The binder covers a largely hydrophobic patch on a hydrophobin from Trichoderma. Strands and loops there expose leucine, valine, isoleucine and phenylalanine side chains, with aspartates offering negative charge alongside them. The binder is an 85-residue helical miniprotein that meets this surface with its second and third helices.

Target sequence: MKMNMKVLILTGILTARAVAYDPCPTENQGVALCCRLVSGEVGVDCGFVVGEIANITLFEEACQEDNAVPRCCQDLVLGFGINCTDPVGLDN

Starting binder sequence: SEEEAEEMLKMVIRILAKNGFKNEKEARVLARVIRVAIESLESPDDESRELRRAIRRMLRRKARAAEEAGKEEVAEAYRRMIKML

The predicted pose of the binder on its target:
Amino acid sequence: MKMNMKVLILTGILTARAVAYDPCPTENQGVALCCRLVSGEVGVDCGFVVGEIANITLFEEACQEDNAVPRCCQDLVLGFGINCTDPVGLDN
Amino acid sequence: SEEEAEEMLKMVIRILAKNGFKNEKEARVLARVIRVAIESLESPDDESRELRRAIRRMLRRKARAAEEAGKEEVAEAYRRMIKML
């Protein structure tokens, strides 16, 4: 009868509402991208993030696979990130 | 200069519109990127040079894609933009 303890743990997990990481909370800059180069508000050679971005470390690691850095942009157009800013959790 | 960037904007919009670009947003973004790259010419640091190099590389890829699609006027527009950087 040891399965009841595991069921109670799973039930508790399902009722808990963890605050999900929102990397790009700023209005009009909500697109999470990986950019190989950045200059001010413009990202160069950007792509959508592949994989989970449950925290800033995972976001950085996901972009590192493409030798890129994480950015939060208004849009991705022609491979460029437009109106970009830093995601939440970068050192500062 | 701002006048050079504005003329580049008009040229890019005209070329892309003539060749059936589906939305003007793409032309405006490209023109903004070119303006940023032109402004970086005033800064002799390594970051500005790397920025222009990365932008030139992307424009070369687009010029080749336009050539393969038979859109030589578009390809030439990209090549001219590269030469300004």

Every structure here is computed, and every effect reflects a model's assessment of the predicted interface rather than a measurement.

On the binder's helix 2, Lys25 forms a salt bridge with the target's Asp75, while the binder's Glu26, Val29 and Val33 together cover the target's Val77, Leu78, Phe80 and Ile82. On helix 3, Glu50, Leu51, Ala54 and Ile55 lie against the target's Leu37, Ser39 and Val44. Further along that helix, Met58 spans the target's Val44, Asp45, Gly79 and Phe80, Arg61 pairs with its Asp45, and Lys62 rests on its Leu78. Each mutant is made from, and compared with, the best design so far, called the reference. At first this is the starting binder.

Would the L30D mutant outcompete the reference for the target? No, it is predicted to lose. Leu30, on the binder's helix 2, only grazes the target's Leu78 and Phe80, yet with aspartate there the binder has no reliable placement on the target. A negative charge beside these nonpolar groups is probably costly, and losing the leucine may also loosen the binder's own packing.

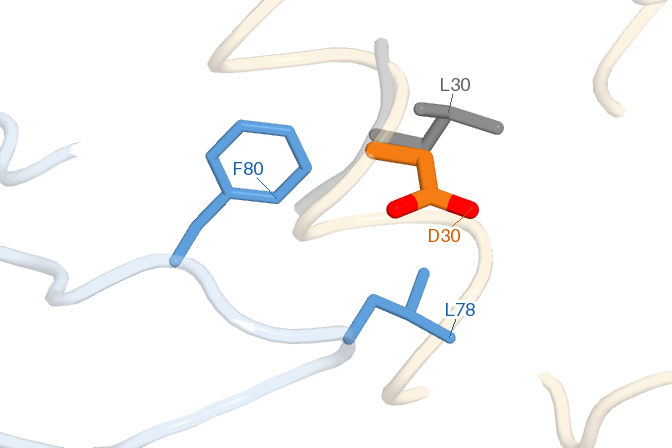
L30D is overlaid on the reference pose near the target's Leu78 and Phe80, with the old side chain gray, the new one orange and target residues blue. Throughout, dashed lines are the polar contacts of just the one model drawn; the text follows the consensus of the predictions, so the two can differ.

Answer with up, down, or flat: how does K25R affect predicted binding? Down. The binder's Lys25 lies against the target's Asp75 and pairs with its charge, whereas the arginine mutant gives an uncertain complex. Both side chains are positive, so charge alone seems insufficient, and the longer, broader arginine may fit less well.

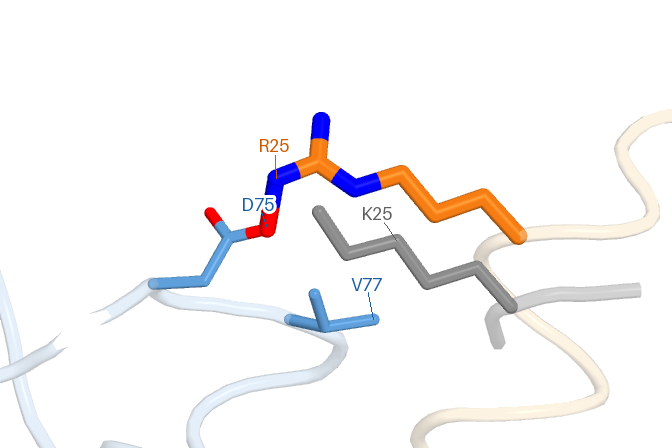
K25R is shown with the target's Asp75 and Val77.

Do R14I and V29A together disrupt the binder's association with the target? Yes, the modelled association is disrupted. Arg14 on the binder's helix 1 has no lasting contact with the target, while Val29 on helix 2 sits against the target's Val77 and Ile82. The pair removes a charge and shrinks a hydrophobic contact, and the binder's position becomes unclear. This mutant alone cannot show which replacement is responsible.

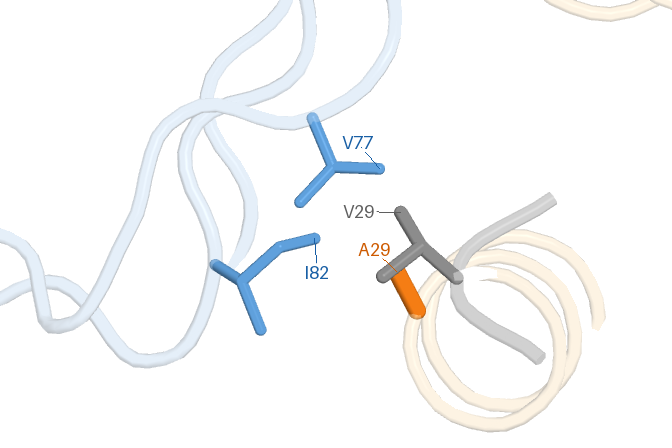
The V29A replacement appears beside the target's Val77 and Ile82.

Say whether E26D with V33L raises predicted binding. It doesn't; it lowers it. On the binder's helix 2, Glu26 lies across the target's Val77 and Leu78, and Val33 meets the target's Phe80. The mutant has no dependable bound arrangement. Aspartate may be too short for the first site, or leucine too bulky for the second, but the two effects cannot be separated.

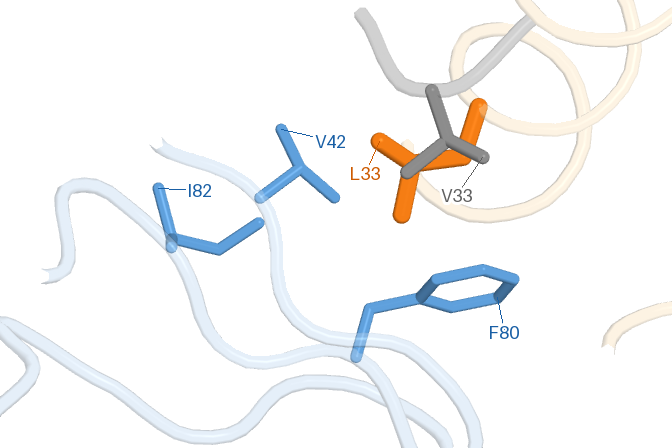
V33L is drawn with the target's Val42, Phe80 and Ile82.

Would the F21W mutant beat the reference to the target? No, it would be expected to lose. Phe21 sits in a binder loop and just brushes the target's Leu78. Tryptophan offers more aromatic surface, but no convincing complex emerges, perhaps because the loop cannot accommodate the larger ring.

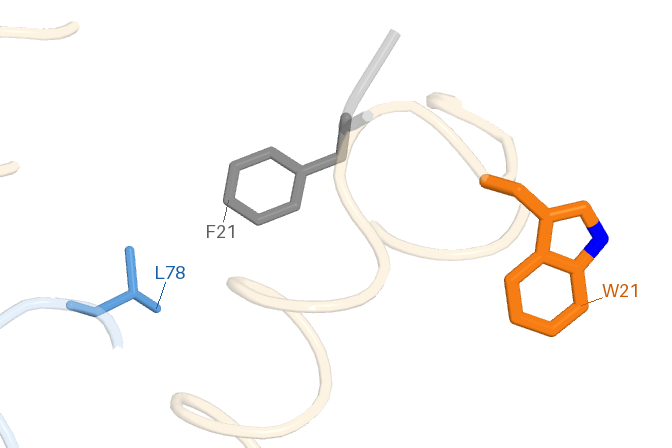
F21W is superimposed on the reference pose beside the target's Leu78.

Up, down, or flat: where do E50M and A54K together take predicted binding? Down. Glu50 and Ala54, a turn apart on the binder's helix 3, both touch the target's Leu37, and the mutant cannot be placed with any certainty. A long, positive lysine could crowd that leucine or be repelled by the target's nearby Arg36, although the methionine may share the blame.

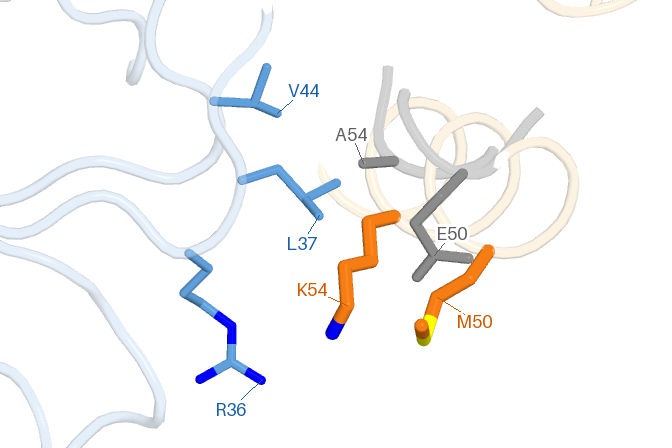
E50M and A54K are shown with the target's Arg36, Leu37 and Val44.

Does F21Y disrupt association with the target? Probably, though this prediction carries some doubt. Tyrosine adds only a hydroxyl to the binder's loop residue that skims the target's Leu78, yet the complex becomes poorly defined. So light a contact does little to explain the result.

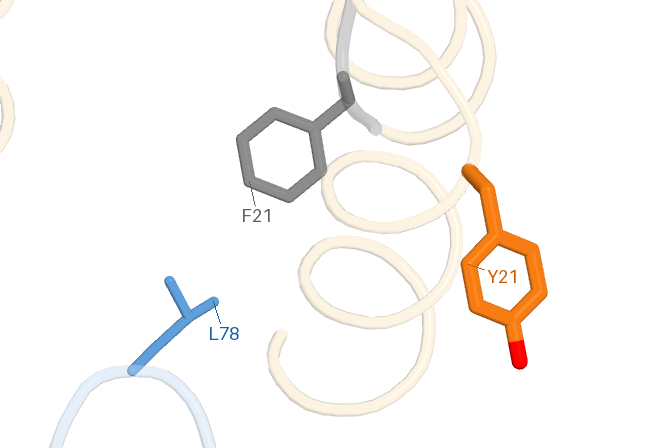
F21Y is laid over the reference pose next to the target's Leu78.

Say whether R32E raises binding in the model. It doesn't; binding is predicted to fall. Arg32, on the binder's helix 2, makes only glancing contact with the target's Ile82 and Asn83, and reversing its charge leaves the binder without a settled position. Glutamate plausibly suits neither the nonpolar isoleucine nor a target patch that already carries negative charge.

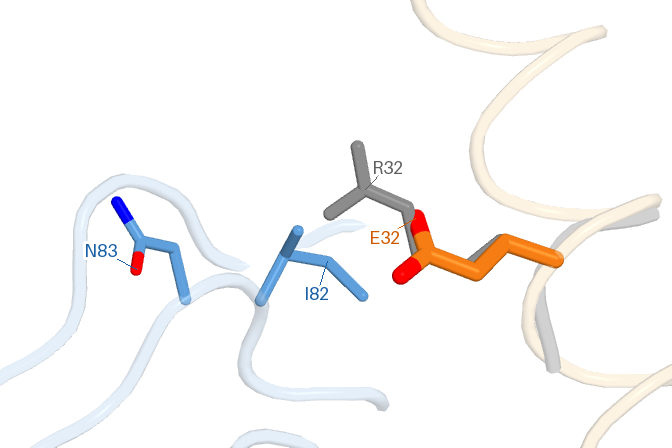
R32E appears with the target's Ile82 and Asn83.

Would a mutant carrying only V29A outcompete the reference? Plausibly not; they are predicted to be evenly matched. The binder's alanine still touches the target's Val77 and Ile82, as valine does, so a smaller nonpolar side chain seems sufficient. This suggests that the earlier loss with R14I and V29A comes from R14I or from the combination. With no gain, the reference keeps Val29.

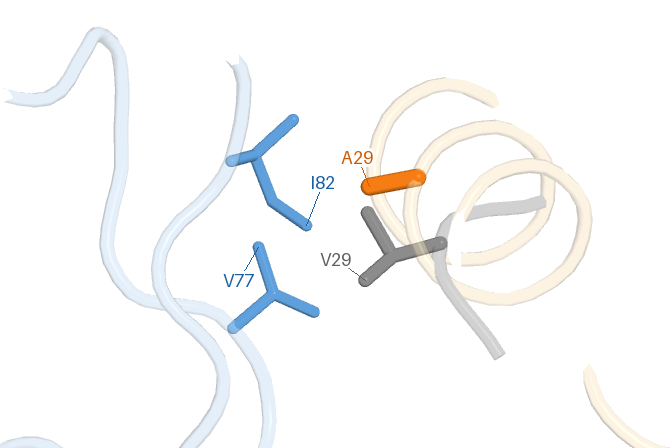
V29A is drawn against the target's Val77 and Ile82.

Is predicted binding up, down, or flat with F21E and E50D together? Down. The first puts a charge in the binder loop near the target's Leu78, and the second shortens the helix 3 side chain resting on the target's Leu37. No trustworthy placement results. Both remove nonpolar surface next to a leucine, so either could contribute.

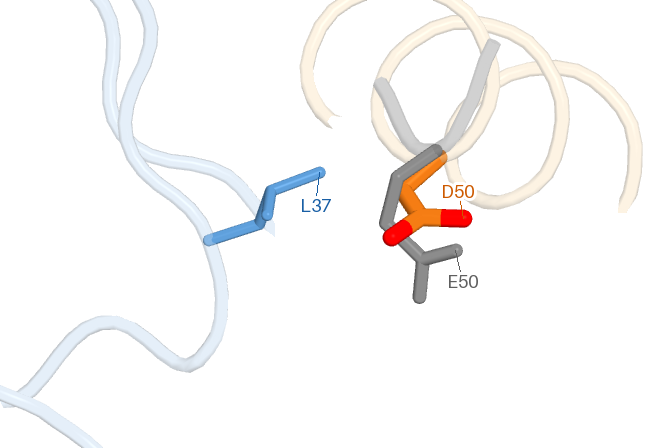
The E50D replacement is shown beside the target's Leu37.

Does L30W disrupt the binder's association with the target? Yes, it is predicted to. Leucine's faint contact with the target's Leu78 and Phe80 gives way to an ill-defined complex. Since both a small charged residue and a large aromatic one do worse at binder position 30, this site probably depends on leucine's size and shape as well as its hydrophobicity.

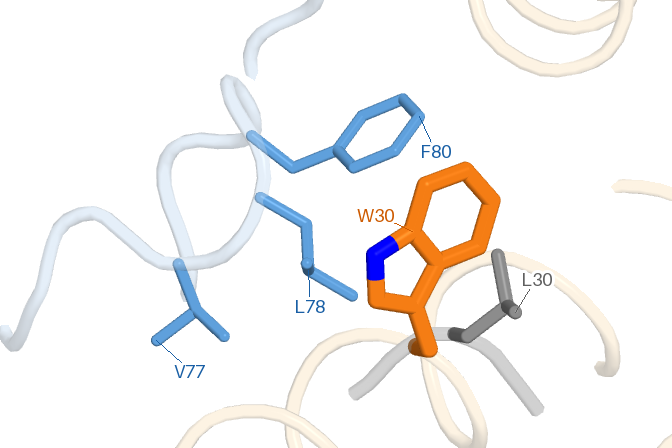
L30W is overlaid on the reference pose with the target's Val77, Leu78 and Phe80.

Say whether R32M raises predicted binding. It does. Where arginine only skims the target's Ile82 and Asn83, the binder's Met32 settles against the target's Val42 and Ile82. The binder's Lys25 also gains contact with the target's Val77. A flexible, uncharged side chain appears to match this hydrophobic spot better than either arginine or glutamate. The R32M mutant becomes the reference.

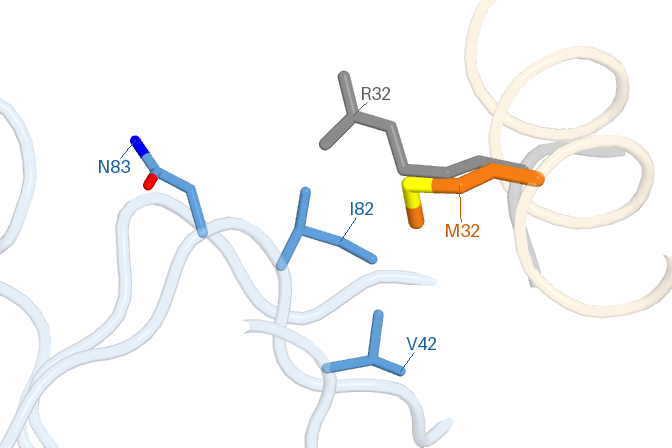
R32M is shown with the target's Val42, Ile82 and Asn83.

Would the L51V mutant outcompete this new reference? No, it is predicted to lose by a wide margin. Leu51 on the binder's helix 3 lies against the target's Leu37 and Ser39, and with valine the binder has no clear position on the target. Valine is shorter and branches close to the backbone, so it may both fall short of these partners and sit less comfortably in the helix.

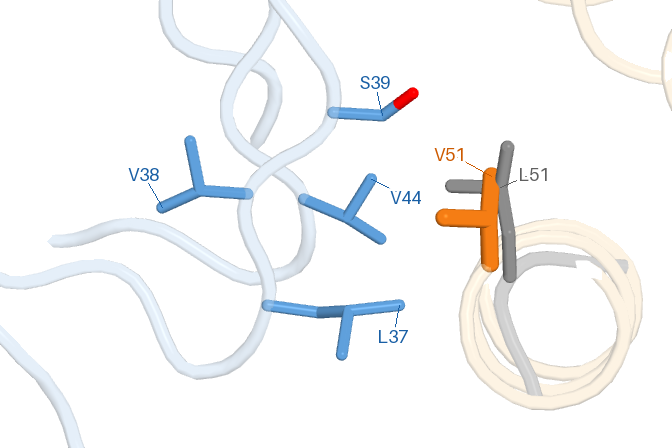
L51V is superimposed on the reference pose near the target's Leu37, Val38, Ser39 and Val44.

Answer with up, down, or flat: how does V36M affect computed binding? Up. Val36 on the binder's helix 2 has no consistent contact with the target, but methionine reaches the target's Ser39 and Val42. Its extra length probably extends the covered surface enough to outweigh a loss nearby, where the binder's Met32 gives up its contact with the target's Ile82. V36M joins R32M in the reference.

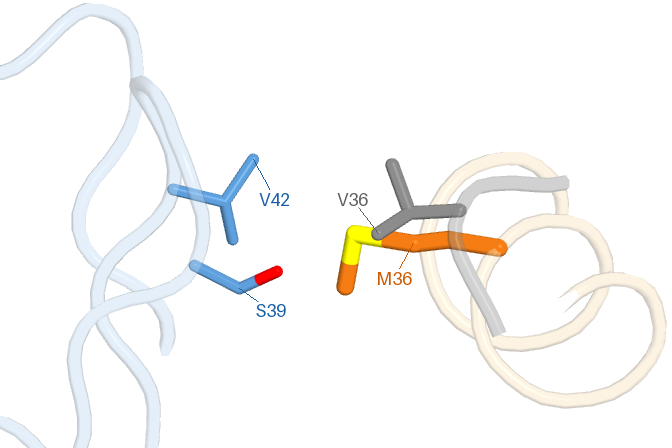
V36M appears beside the target's Ser39 and Val42.

Does A54V disrupt association with the target? Yes, the predicted association is severely disrupted. Ala54 on the binder's helix 3 touches the target's Leu37, and valine touches both that leucine and the target's Val44. The added contact does not explain the loss. One possibility is that alanine lets the helix approach closely, while a branched side chain strains the fit.

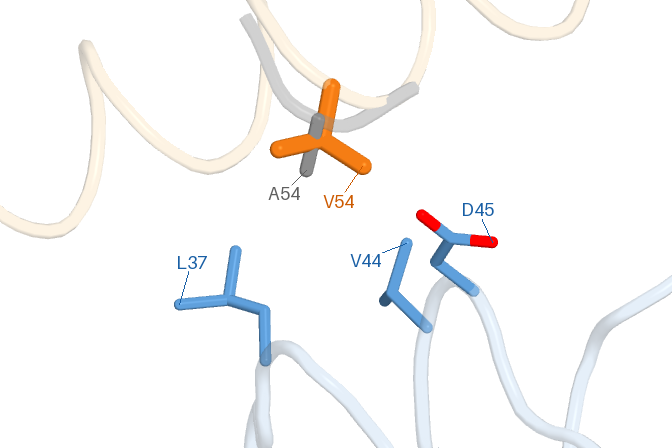
A54V is drawn with the target's Leu37, Val44 and Asp45.

Say whether K62Q raises expected binding. It doesn't; it lowers it. Lys62 on the binder's helix 3 lies along the target's Leu78 and donates a hydrogen bond to its backbone, whereas glutamine hardly reaches that residue. Other contacts shift too. The binder's Leu51 trades the target's Ser39 for Val44, and the binder's Ala54 and Met58 lose the target's Leu37 and Val44, respectively, although Met32 on helix 2 sits more firmly on the target's Val42. Lysine's reach probably helps hold helix 3 in place.

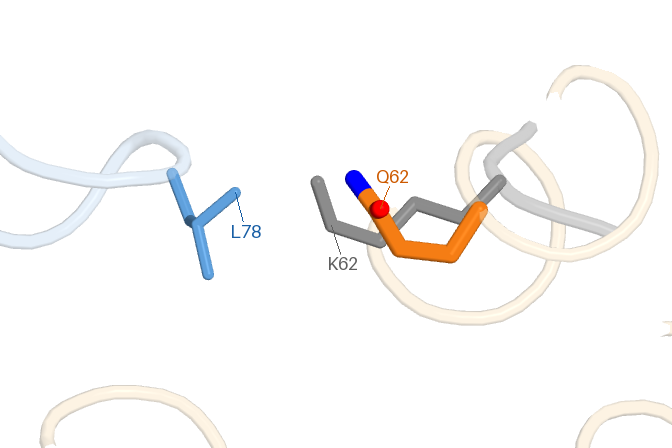
K62Q is shown at the target's Leu78, with the reference binder laid onto the mutant's pose.

Would a mutant with A5S and E39K outcompete the reference? Yes, it is predicted to. Neither binder position, 5 on helix 1 or 39 on helix 2, holds a steady contact with the target before or after. Elsewhere, the binder's Met32 firms up against the target's Val42, and the binder's Ala54 eases away from the target's Leu37. These shifts do not clearly explain the gain. A more positive binder might suit the target's aspartates, but neither replacement is tested alone. Both are carried into the reference.

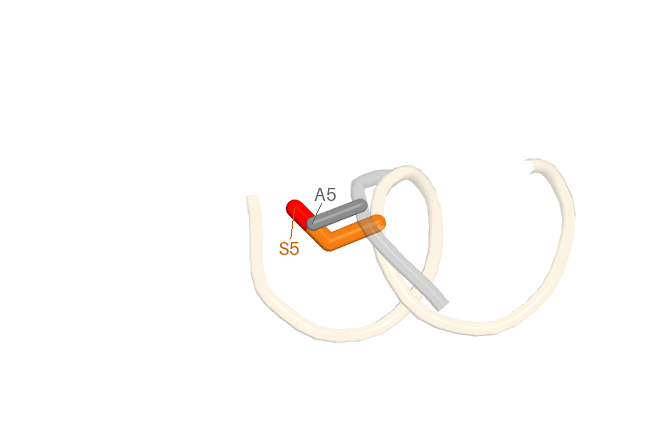
A5S is shown on the binder, with no target residue close enough to be drawn.

Up, down, or flat: what does A54I do to predicted binding? Down, and steeply. The binder's Ala54 now only brushes the target's Leu37 and Val44, while isoleucine presses on both and on the target's Asp45. Meanwhile the binder's Leu51 leaves the target's Leu37 and Ser39 for Val44, and the binder's Glu26 loses the target's Val77. Together with A54V, this suggests that branched bulk here makes local contacts at the expense of the wider fit.

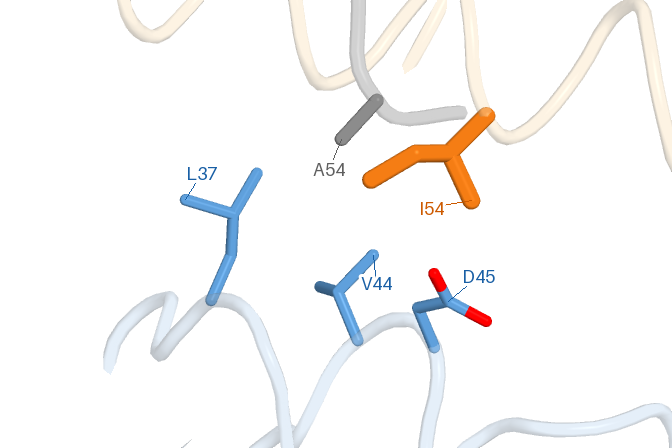
A54I appears with the target's Leu37, Val44 and Asp45.

Does L30W disrupt association when made in the current reference? Yes, and the predicted loss is large. The binder's Leu30 still makes only slight contact with the target's Leu78 and Phe80, and tryptophan again leaves the complex unresolved. The gains elsewhere apparently create no room for the large ring.

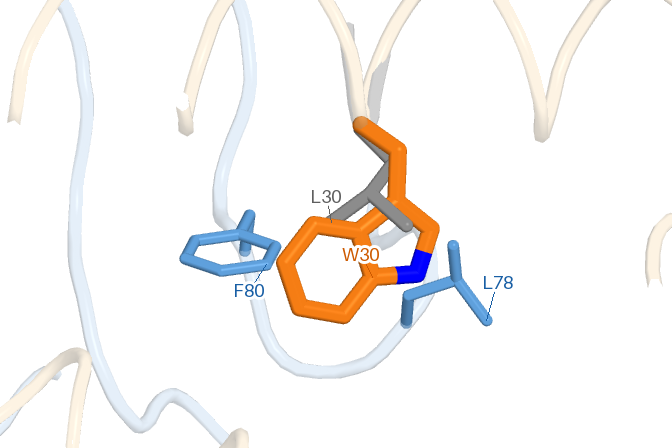
L30W is drawn near the target's Leu78 and Phe80.

The best design overall carries A5S, R32M, V36M and E39K. Its interface is modelled with confidence, and it is predicted to bind far better than the starting binder.

Final binder sequence: SEEESEEMLKMVIRILAKNGFKNEKEARVLAMVIRMAIKSLESPDDESRELRRAIRRMLRRKARAAEEAGKEEVAEAYRRMIKML

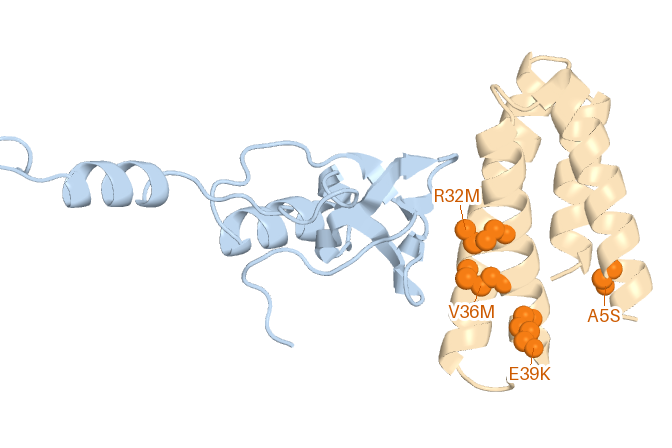
The whole final complex is shown with the target pale blue, the binder pale orange, and the side chains from A5S, R32M, V36M and E39K as orange spheres.

The predictions favor a binder that covers this target's hydrophobic strands with well-fitted nonpolar side chains and meets its aspartates with positive ones. On the binder's helix 2, that means flexible methionines at positions 32 and 36 against the target's Val42, valine or alanine at 29 against its Val77 and Ile82, and lysine at 25 to pair with its Asp75. The best design also keeps Glu26 across the target's Val77 and Leu78, and Val33 on the target's Phe80.

On the binder's helix 3, the predictions favor leucine at 51 for the target's Leu37 and Ser39, a small alanine at 54, and lysine at 62 to reach the backbone of the target's Leu78. The binder's Glu50 stays on the target's Leu37. The binder's Met58, with its broad contact, and Arg61, with its salt bridge to the target's Asp45, also carry the modelled interface, though no mutant tests them. Away from the contact surface, the binder's Ser5 and Lys39 are favored as a pair.

The binder changes that the predictions disfavor are acidic side chains at 30 or 32, tryptophan at 21 or 30, probably tyrosine at 21, and branched residues at 54. Even the mild-looking K25R, L51V and K62Q lower predicted binding, so on this surface a side chain's length and shape appear to matter as much as its chemical class.